Scientist: The target is a sporulation protein from Bacillaceae, with this sequence: MDVSLRYLLESLSNYIDDDEEANEVYVKLKRNSFKNEKDFSKSLSTREIEKMNQIIKNEIHYANEENDEKRSKELNEVYENLF

The starting minibinder is: SFSPAERQESIDGLVAAVREFGIMPGASPEEVRALARAHIDHLAEGKSGELLDQLFERWGDRVPIDNLFRAIKEARILLRAVRERQRQEAAAAN

The predicted pose of the binder on its target:
């Protein structure tokens, strides 16, 4: 699994208990071998993409608030490739 | 940025999470506590990404990945709660 996708998967895991769309994306990403963010994004509906956008922005905010440079970098890479 | 008591509370919480989710199978209690201390220090320094990489490399093939993520989530929740208390105390002092 691509390193940036691993960070995305970890981020999604924080939302799977309360958000059905987040859980659907999480399961899809966990069970499939995607080479990179672009191959993964091609597998998603518009609704799933919108949900991920909200989640990724929120998690980038947390990474920046925590001064977590590696996590911020990897999540920003995912964001740039999906949006 | 942590008081000694707040840091110890976070470490104890992570030790409990490691045990609850079984993410360090075969590790001694001393090994679990040493790792928890290093993890809390990494989180406080904004290095949770490096921690995720280390846990995945060491135990990713030996435990369900959901359990690794649950333990990291618990550590972040504890850290955020400690930081929120620090902000409230600082605001009250000023």
């Amino acid at each position: 699994m691509d390193v940036s996708l691993r960070y995305l998967l970890e981020s999604l895991s924080n939302y799977i208990d309360d958000d059905e769309e987040a859980n659907e994306v999480y399961v899809k990403l966990k069970r499939n071998s995607f080479k990179n963010e672009k191959d993964f994004s091609k597998s998603l509906s518009t609704r799933e993409i919108e949900k991920m956008n909200q989640i990724i922005k929120n998690e980038i905010h947390y990474a920046n608030e925590e001064n977590d440079e590696k996590r911020s970098k990897e999540l920003n890479e995912v964001y740039e490739n999906l949006f | 940025s942590f008081s000694p008591a707040e840091r110890q509370e976070s470490i104890d919480g992570l030790v409990a999470a490691v045990r609850e989710f079984g993410i360090m199978p075969g590790a001694s209690p001393e090994e679990v506590r040493a790792l928890a201390r290093a993890h809390i220090d990494h989180l406080a320094e904004g290095k949770s990404g490096e921690l995720l990489d280390q846990l995945f490399e060491r135990w990713g093939d030996r435990v369900p990945i959901d359990n690794l993520f649950r333990a990291i989530k618990e550590a972040r929740i504890l850290l955020r709660a400690v930081r929120e208390r620090q902000r409230q105390e600082a605001a009250a002092a000023n």

Colleague: All structures and outcomes here are computed rather than measured, so real binding may differ.

Scientist: Would F69A, in the binder's fourth helix, make the binder better?

Colleague: Probably not; it looks far worse in the prediction. Binder F69 rests against target L9, E10, S13 and Y26, and with alanine there is no reliable bound arrangement. A methyl group presumably cannot fill the space the ring occupies.

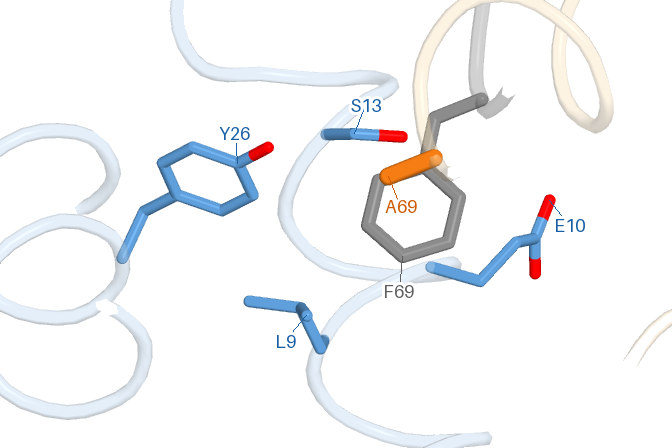
Close-up of F69A, with the old side chain gray, the new one orange, and target L9, E10, S13 and Y26 blue. In every panel, a dashed line is a polar contact in that particular model; only those that persist from model to model count as bonds in the text.

Scientist: Does F21H, in the binder's first helix, make the association less stable?

Colleague: No, it is predicted to become far more stable, so H21 enters the parent sequence. Neither residue keeps up a contact with the target. Elsewhere, binder E50 settles against target K70, while binder G49 loses a backbone hydrogen bond to target D68, and binder D53 loses its salt bridge to target R6 and packing against target Y7. These shifts don't explain so large a gain.

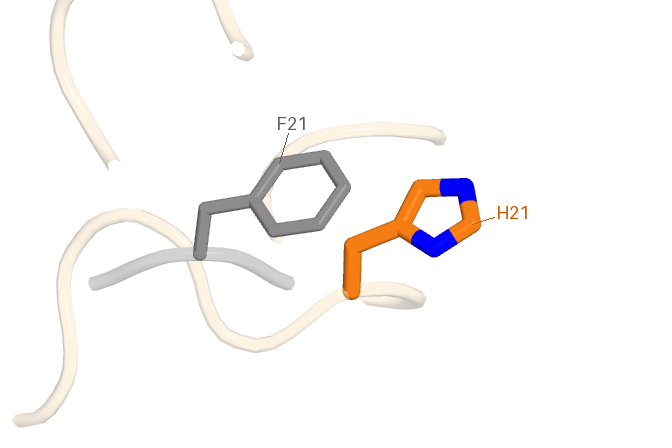
F21H, with the old binder laid onto the new pose and no target residue close enough to draw.

Scientist: How does E50D, in the binder's third helix, affect the thermodynamic favourability of binding?

Colleague: It is predicted to go down. Binder E50 lies against target K70, though near the like charge of target D68. Aspartate replaces that with a salt bridge to K70. The longer side chain's packing may be worth more than the charge pair, and E50 stays.

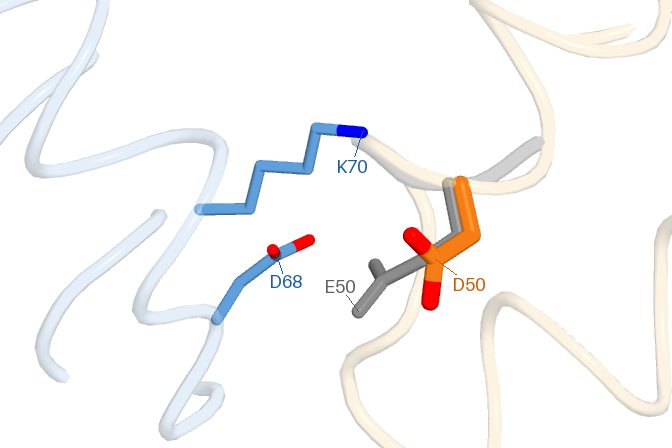
E50D beside target D68 and K70.

Scientist: If the E50G mutant were built, would it beat the parent sequence?

Colleague: Probably not; it is expected to fall far short. Glycine only grazes target Y7 and K70. Binder S48 loses its hydrogen bonds to target D68, and binder G49 its backbone bond to target Y7, despite new packing nearby. Removing the side chain and adding flexibility may unsettle the start of this helix.

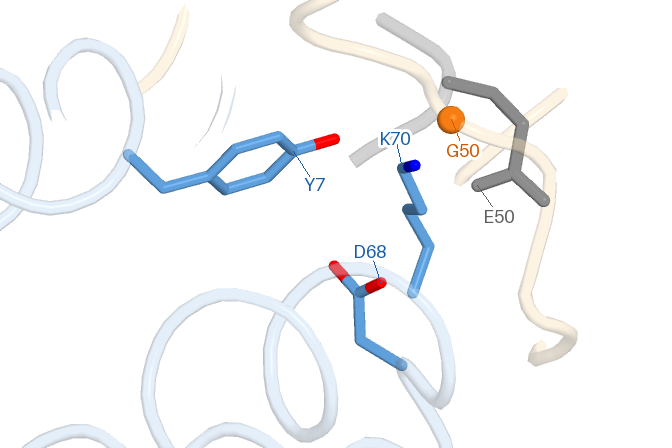
E50G with target Y7, D68 and K70.

Scientist: Give a verdict on D53Q, further along that helix: tighter, looser or the same?

Colleague: Looser, as modelled. Binder D53 hydrogen-bonds to target Y7 and forms a salt bridge with target K70, whereas glutamine holds no lasting contact. Binder E50 also leaves K70, although binder R76 gains a bridge to target E66. A short, charged side chain seems to suit this spot.

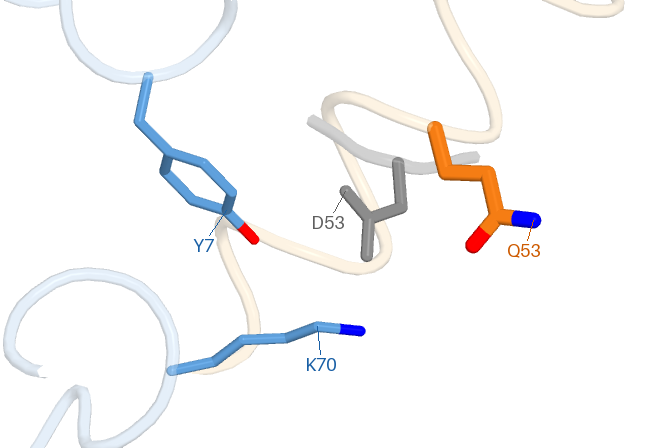
D53Q with target Y7 and K70.

Scientist: Would S48D, near the start of the binder's third helix, be a gain or a loss?

Colleague: A large predicted loss. Binder S48 hydrogen-bonds to target D68 through both backbone and side chain. Aspartate keeps neither bond, and binder E50 comes away from target K70. The likely trouble is that aspartate lacks serine's donor hydroxyl and repels D68.

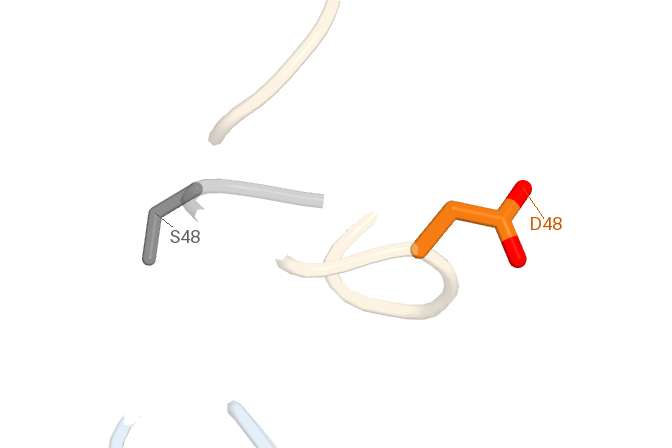
S48D, with the old binder overlaid on the new pose and no target residue near enough to show.

Scientist: Would G46A, in the loop before that helix, improve the binder?

Colleague: Probably not; the prediction is much worse. Glycine brushes target E66, N67, D68 and E69, and alanine still brushes all but E69. Binder E50 loses its packing against target K70, while binder G49 and D53 regain contacts with target D68 and Y7, respectively. That hardly explains the drop; perhaps the loop needs a backbone shape that glycine adopts more easily.

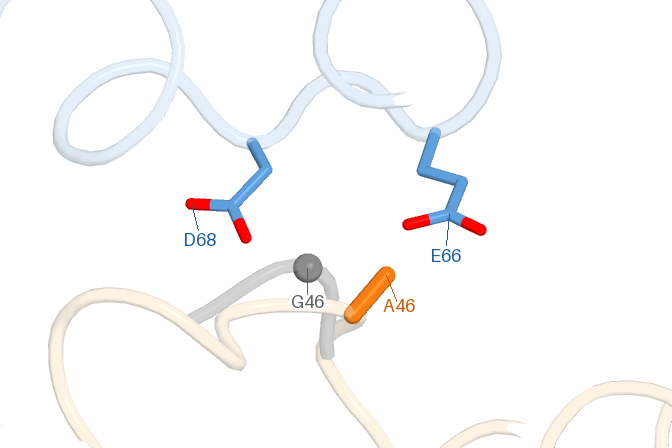
G46A near target E66 and D68.

Scientist: Does F56D, in the binder's third helix, destabilize the association?

Colleague: No, the modelled association becomes more stable, and D56 joins H21 in the parent sequence. Phenylalanine leans on target R6, which aspartate only skims. Binder L52 now packs against R6 and binder K73 against target N14, while binder I65 leaves target K30. An acid may suit the positive surroundings of R6 better than a hydrophobic group, even without a salt bridge.

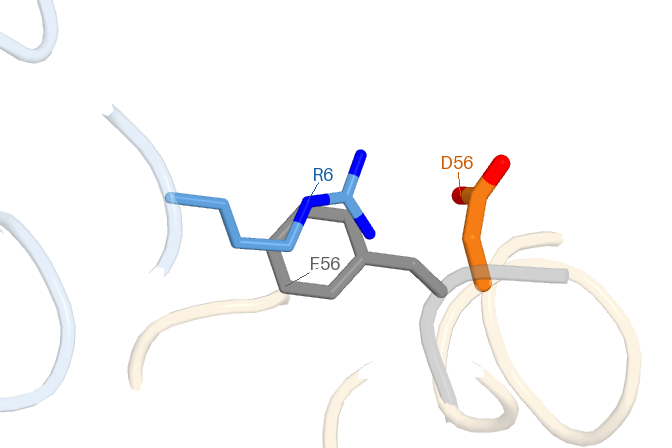
F56D beside target R6.

Scientist: What does D56L then do to the favourability of binding?

Colleague: It goes down in the prediction, so D56 stays. Leucine has no persistent target contact. Binder D53 gains a salt bridge to target R6, but binder G49 loses its bond to target Y7 and binder E50 its packing against target K70. This also fits a preference for an acid over a hydrophobic residue here.

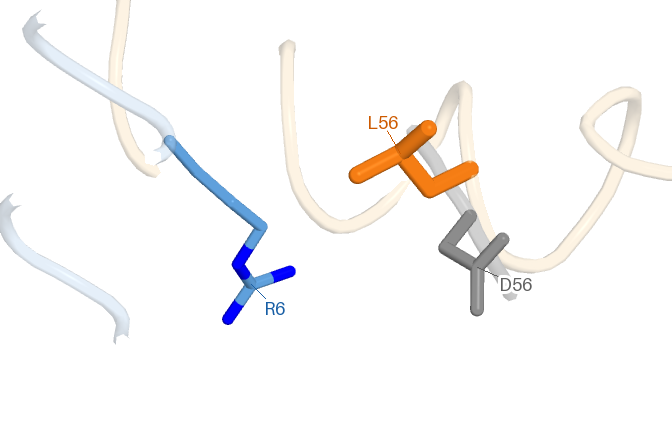
D56L beside target R6.

Scientist: Assuming I65W were built into the binder's fourth helix, would it outperform the parent sequence?

Colleague: Probably not; its computed binding falls far short. Binder I65 has no regular partner in the parent sequence. Tryptophan reaches target R6, and new salt bridges join binder D56 to R6 and binder R80 to target E59. Yet binder G49 and E50 again lose their hold on target Y7 and K70. The bulky ring may shift the binder at a cost the added contacts cannot repay.

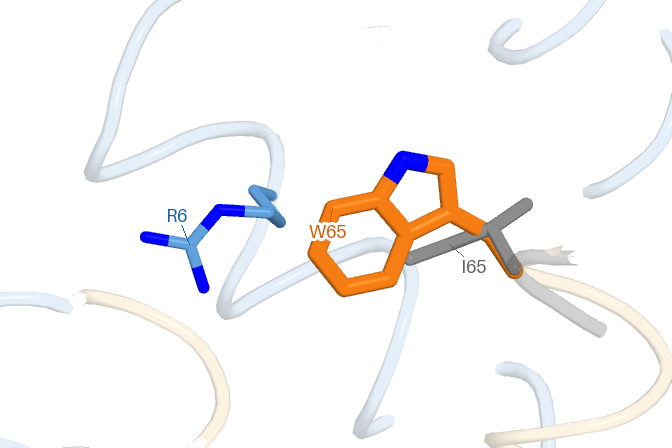
I65W with target R6.

Scientist: What is the verdict on binder S48Y: tighter, looser or the same?

Colleague: Much looser, by prediction. Serine's hydrogen bonds to target D68 give way to a complex with no dependable arrangement. Tyrosine has a hydroxyl too, but probably carries it too far from the backbone to substitute.

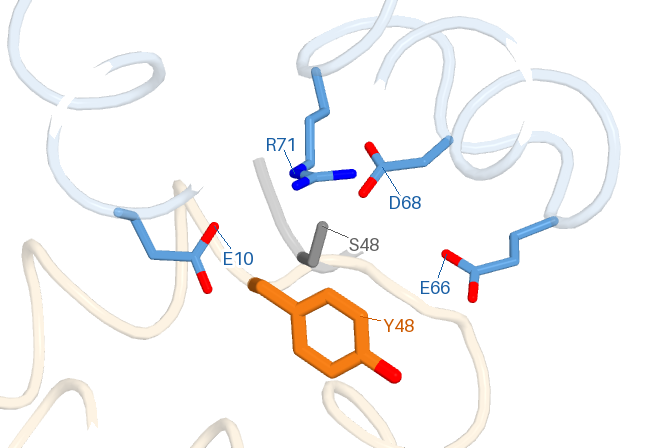
S48Y with target E10, E66, D68 and R71.

Scientist: Would E89R, late in the binder's fourth helix, be a gain or a loss?

Colleague: Neither; predicted binding is about the same, and E89 is kept. Neither side chain engages the target steadily, which is probably why reversing the charge matters so little.

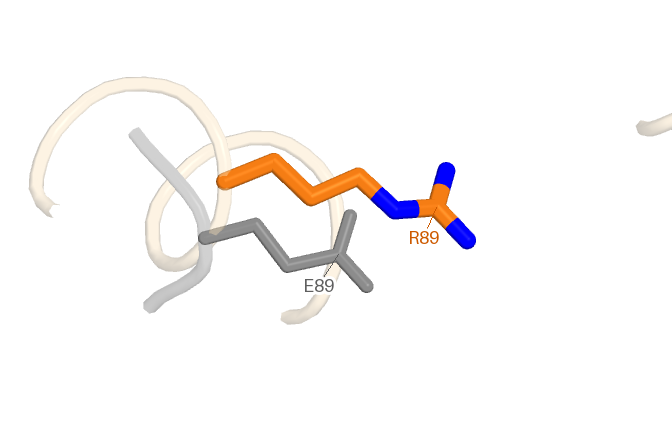
E89R, with no target residue close enough to draw.

Scientist: Would S48W make the binder better?

Colleague: Probably not; it is predicted to be far worse. Where serine bonds to target D68, tryptophan leaves the binder without a convincing placement. Together with aspartate and tyrosine, this suggests the site needs a small, neutral hydrogen-bond donor.

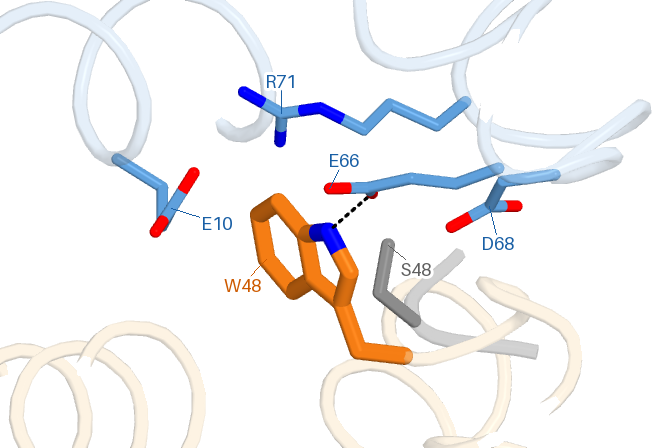
S48W with target E10, E66, D68 and R71.

Scientist: Does the binder change F69D make the association less stable?

Colleague: Yes, it is expected to be far less stable. The ring's fit against target L9, E10, S13 and Y26 is replaced by no trustworthy binding mode. Aspartate offers little hydrophobic surface and would probably also be repelled by E10.

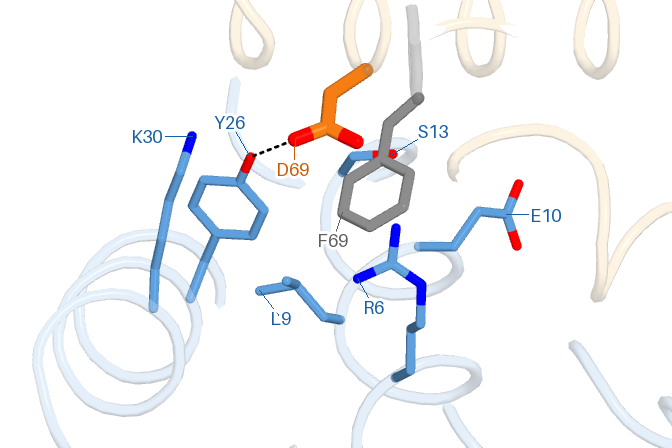
F69D among target R6, L9, E10, S13, Y26 and K30.

Scientist: How is the favourability of binding affected by D66M, in the binder's fourth helix?

Colleague: It is computed to fall. Binder D66 packs against and hydrogen-bonds to target Y26, and forms a salt bridge with target K30. Methionine touches both but makes neither polar interaction, and binder F69 loses contact with Y26. Packing alone appears to be a poor substitute here.

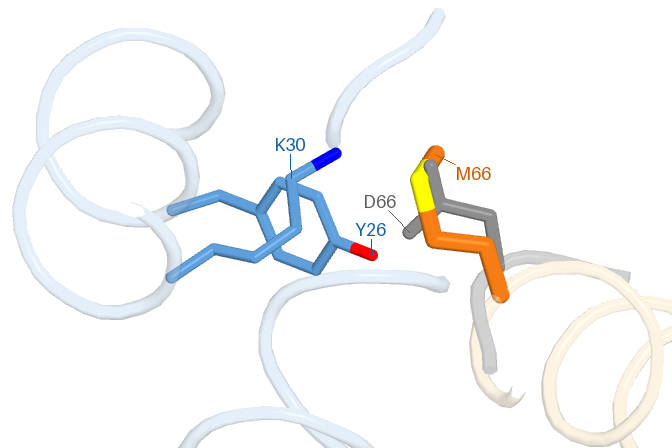
D66M with target Y26 and K30.

Scientist: Suppose G49Y were built into the binder's third helix. Would it beat the parent sequence?

Colleague: Most likely, yes; predicted binding improves, and Y49 is carried forward. Glycine offers a backbone hydrogen bond to target Y7, whereas tyrosine nestles against target Y7, K70, R71 and E74. Binder D53 and R76 gain salt bridges to target R6 and E66, respectively, though binder L52 leaves R6. The ring plausibly helps by covering Y7 and the hydrocarbon stems of those charged residues.

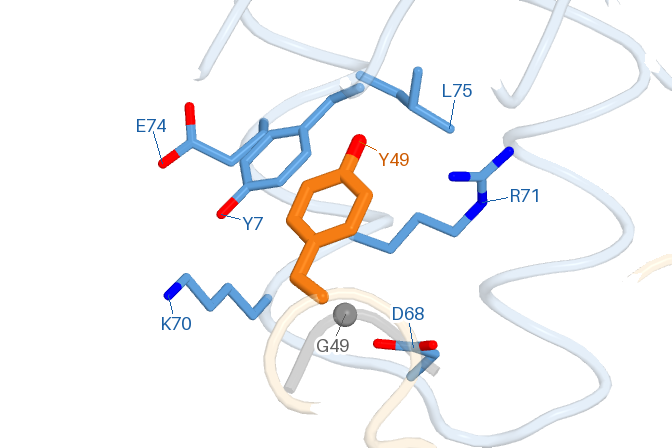
G49Y among target Y7, D68, K70, R71, E74 and L75.

Scientist: Is binding tighter, looser or the same with binder F69P?

Colleague: Far looser, as predicted, with no credible docked structure. As with alanine and aspartate, losing the ring that covers target L9, E10, S13 and Y26 is the likely cause. Proline may also distort the helix.

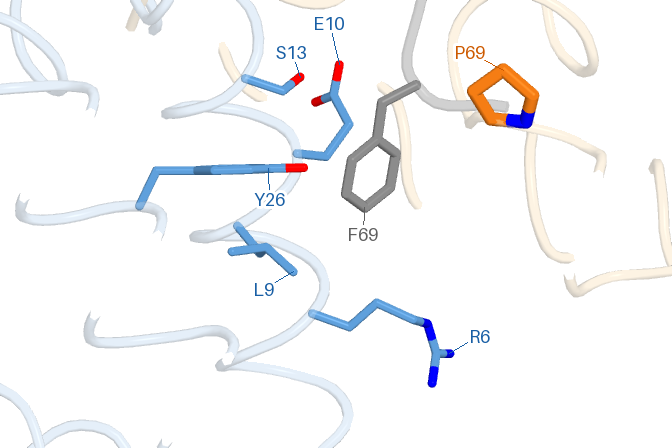
F69P laid onto the earlier design's pose, with target R6, L9, E10, S13 and Y26.

Scientist: Would I72E, in the binder's fourth helix, be a gain or a loss?

Colleague: A large loss in the prediction. Both isoleucine and glutamate sit against target E10, so the contact itself survives. Pressing one acid against another probably makes it unfavourable, and I72 stays.

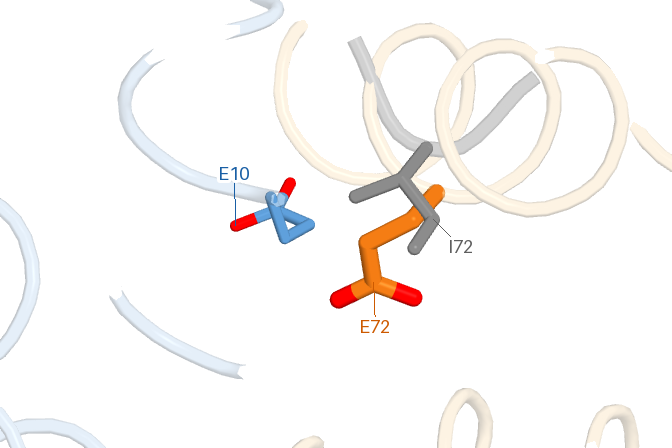
I72E beside target E10.

Scientist: Which design comes out best overall?

Colleague: The one carrying F21H, F56D and G49Y, which is predicted to bind far better than the start, with a confidently modelled interface: SFSPAERQESIDGLVAAVREHGIMPGASPEEVRALARAHIDHLAEGKSYELLDQLDERWGDRVPIDNLFRAIKEARILLRAVRERQRQEAAAAN

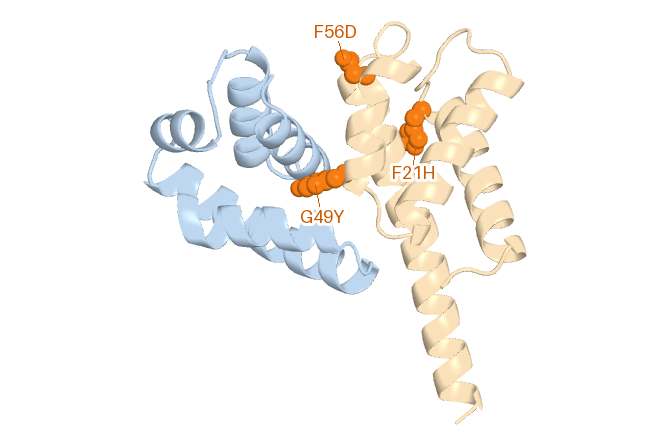
The whole final complex, with the target pale blue, the binder pale orange, and the side chains changed by F21H, G49Y and F56D as orange spheres.

Scientist: So what does this target want from a binder?

Colleague: The predictions favor hydrophobic packing flanked by matched polar groups on the binder's third and fourth helices. Binder F69 supplies a ring for target L9, E10, S13 and Y26, and binder Y49 another for target Y7, K70, R71 and E74. Binder L52 and I72 add nonpolar packing around target E10.

For polar contacts, they favor a small serine at binder position 48 facing target D68, an aspartate at 53 for target R6 and Y7, and another at 66 for target Y26 and K30. Binder K73, R76, R80 and R87 pair with the target's acidic D17, E10, E66 and E65, although no mutant tests those binder positions. The predictions also prefer H21, G46, E50 and D56 in the binder, though none is a prominent contact in the final complex.

They disfavor removing the binder's ring at 69, putting bulk at 48 or tryptophan at 65, placing acids at 48 or 72 opposite the target's own, shortening E50, and exchanging the aspartates at 53, 56 or 66 for the neutral residues tried.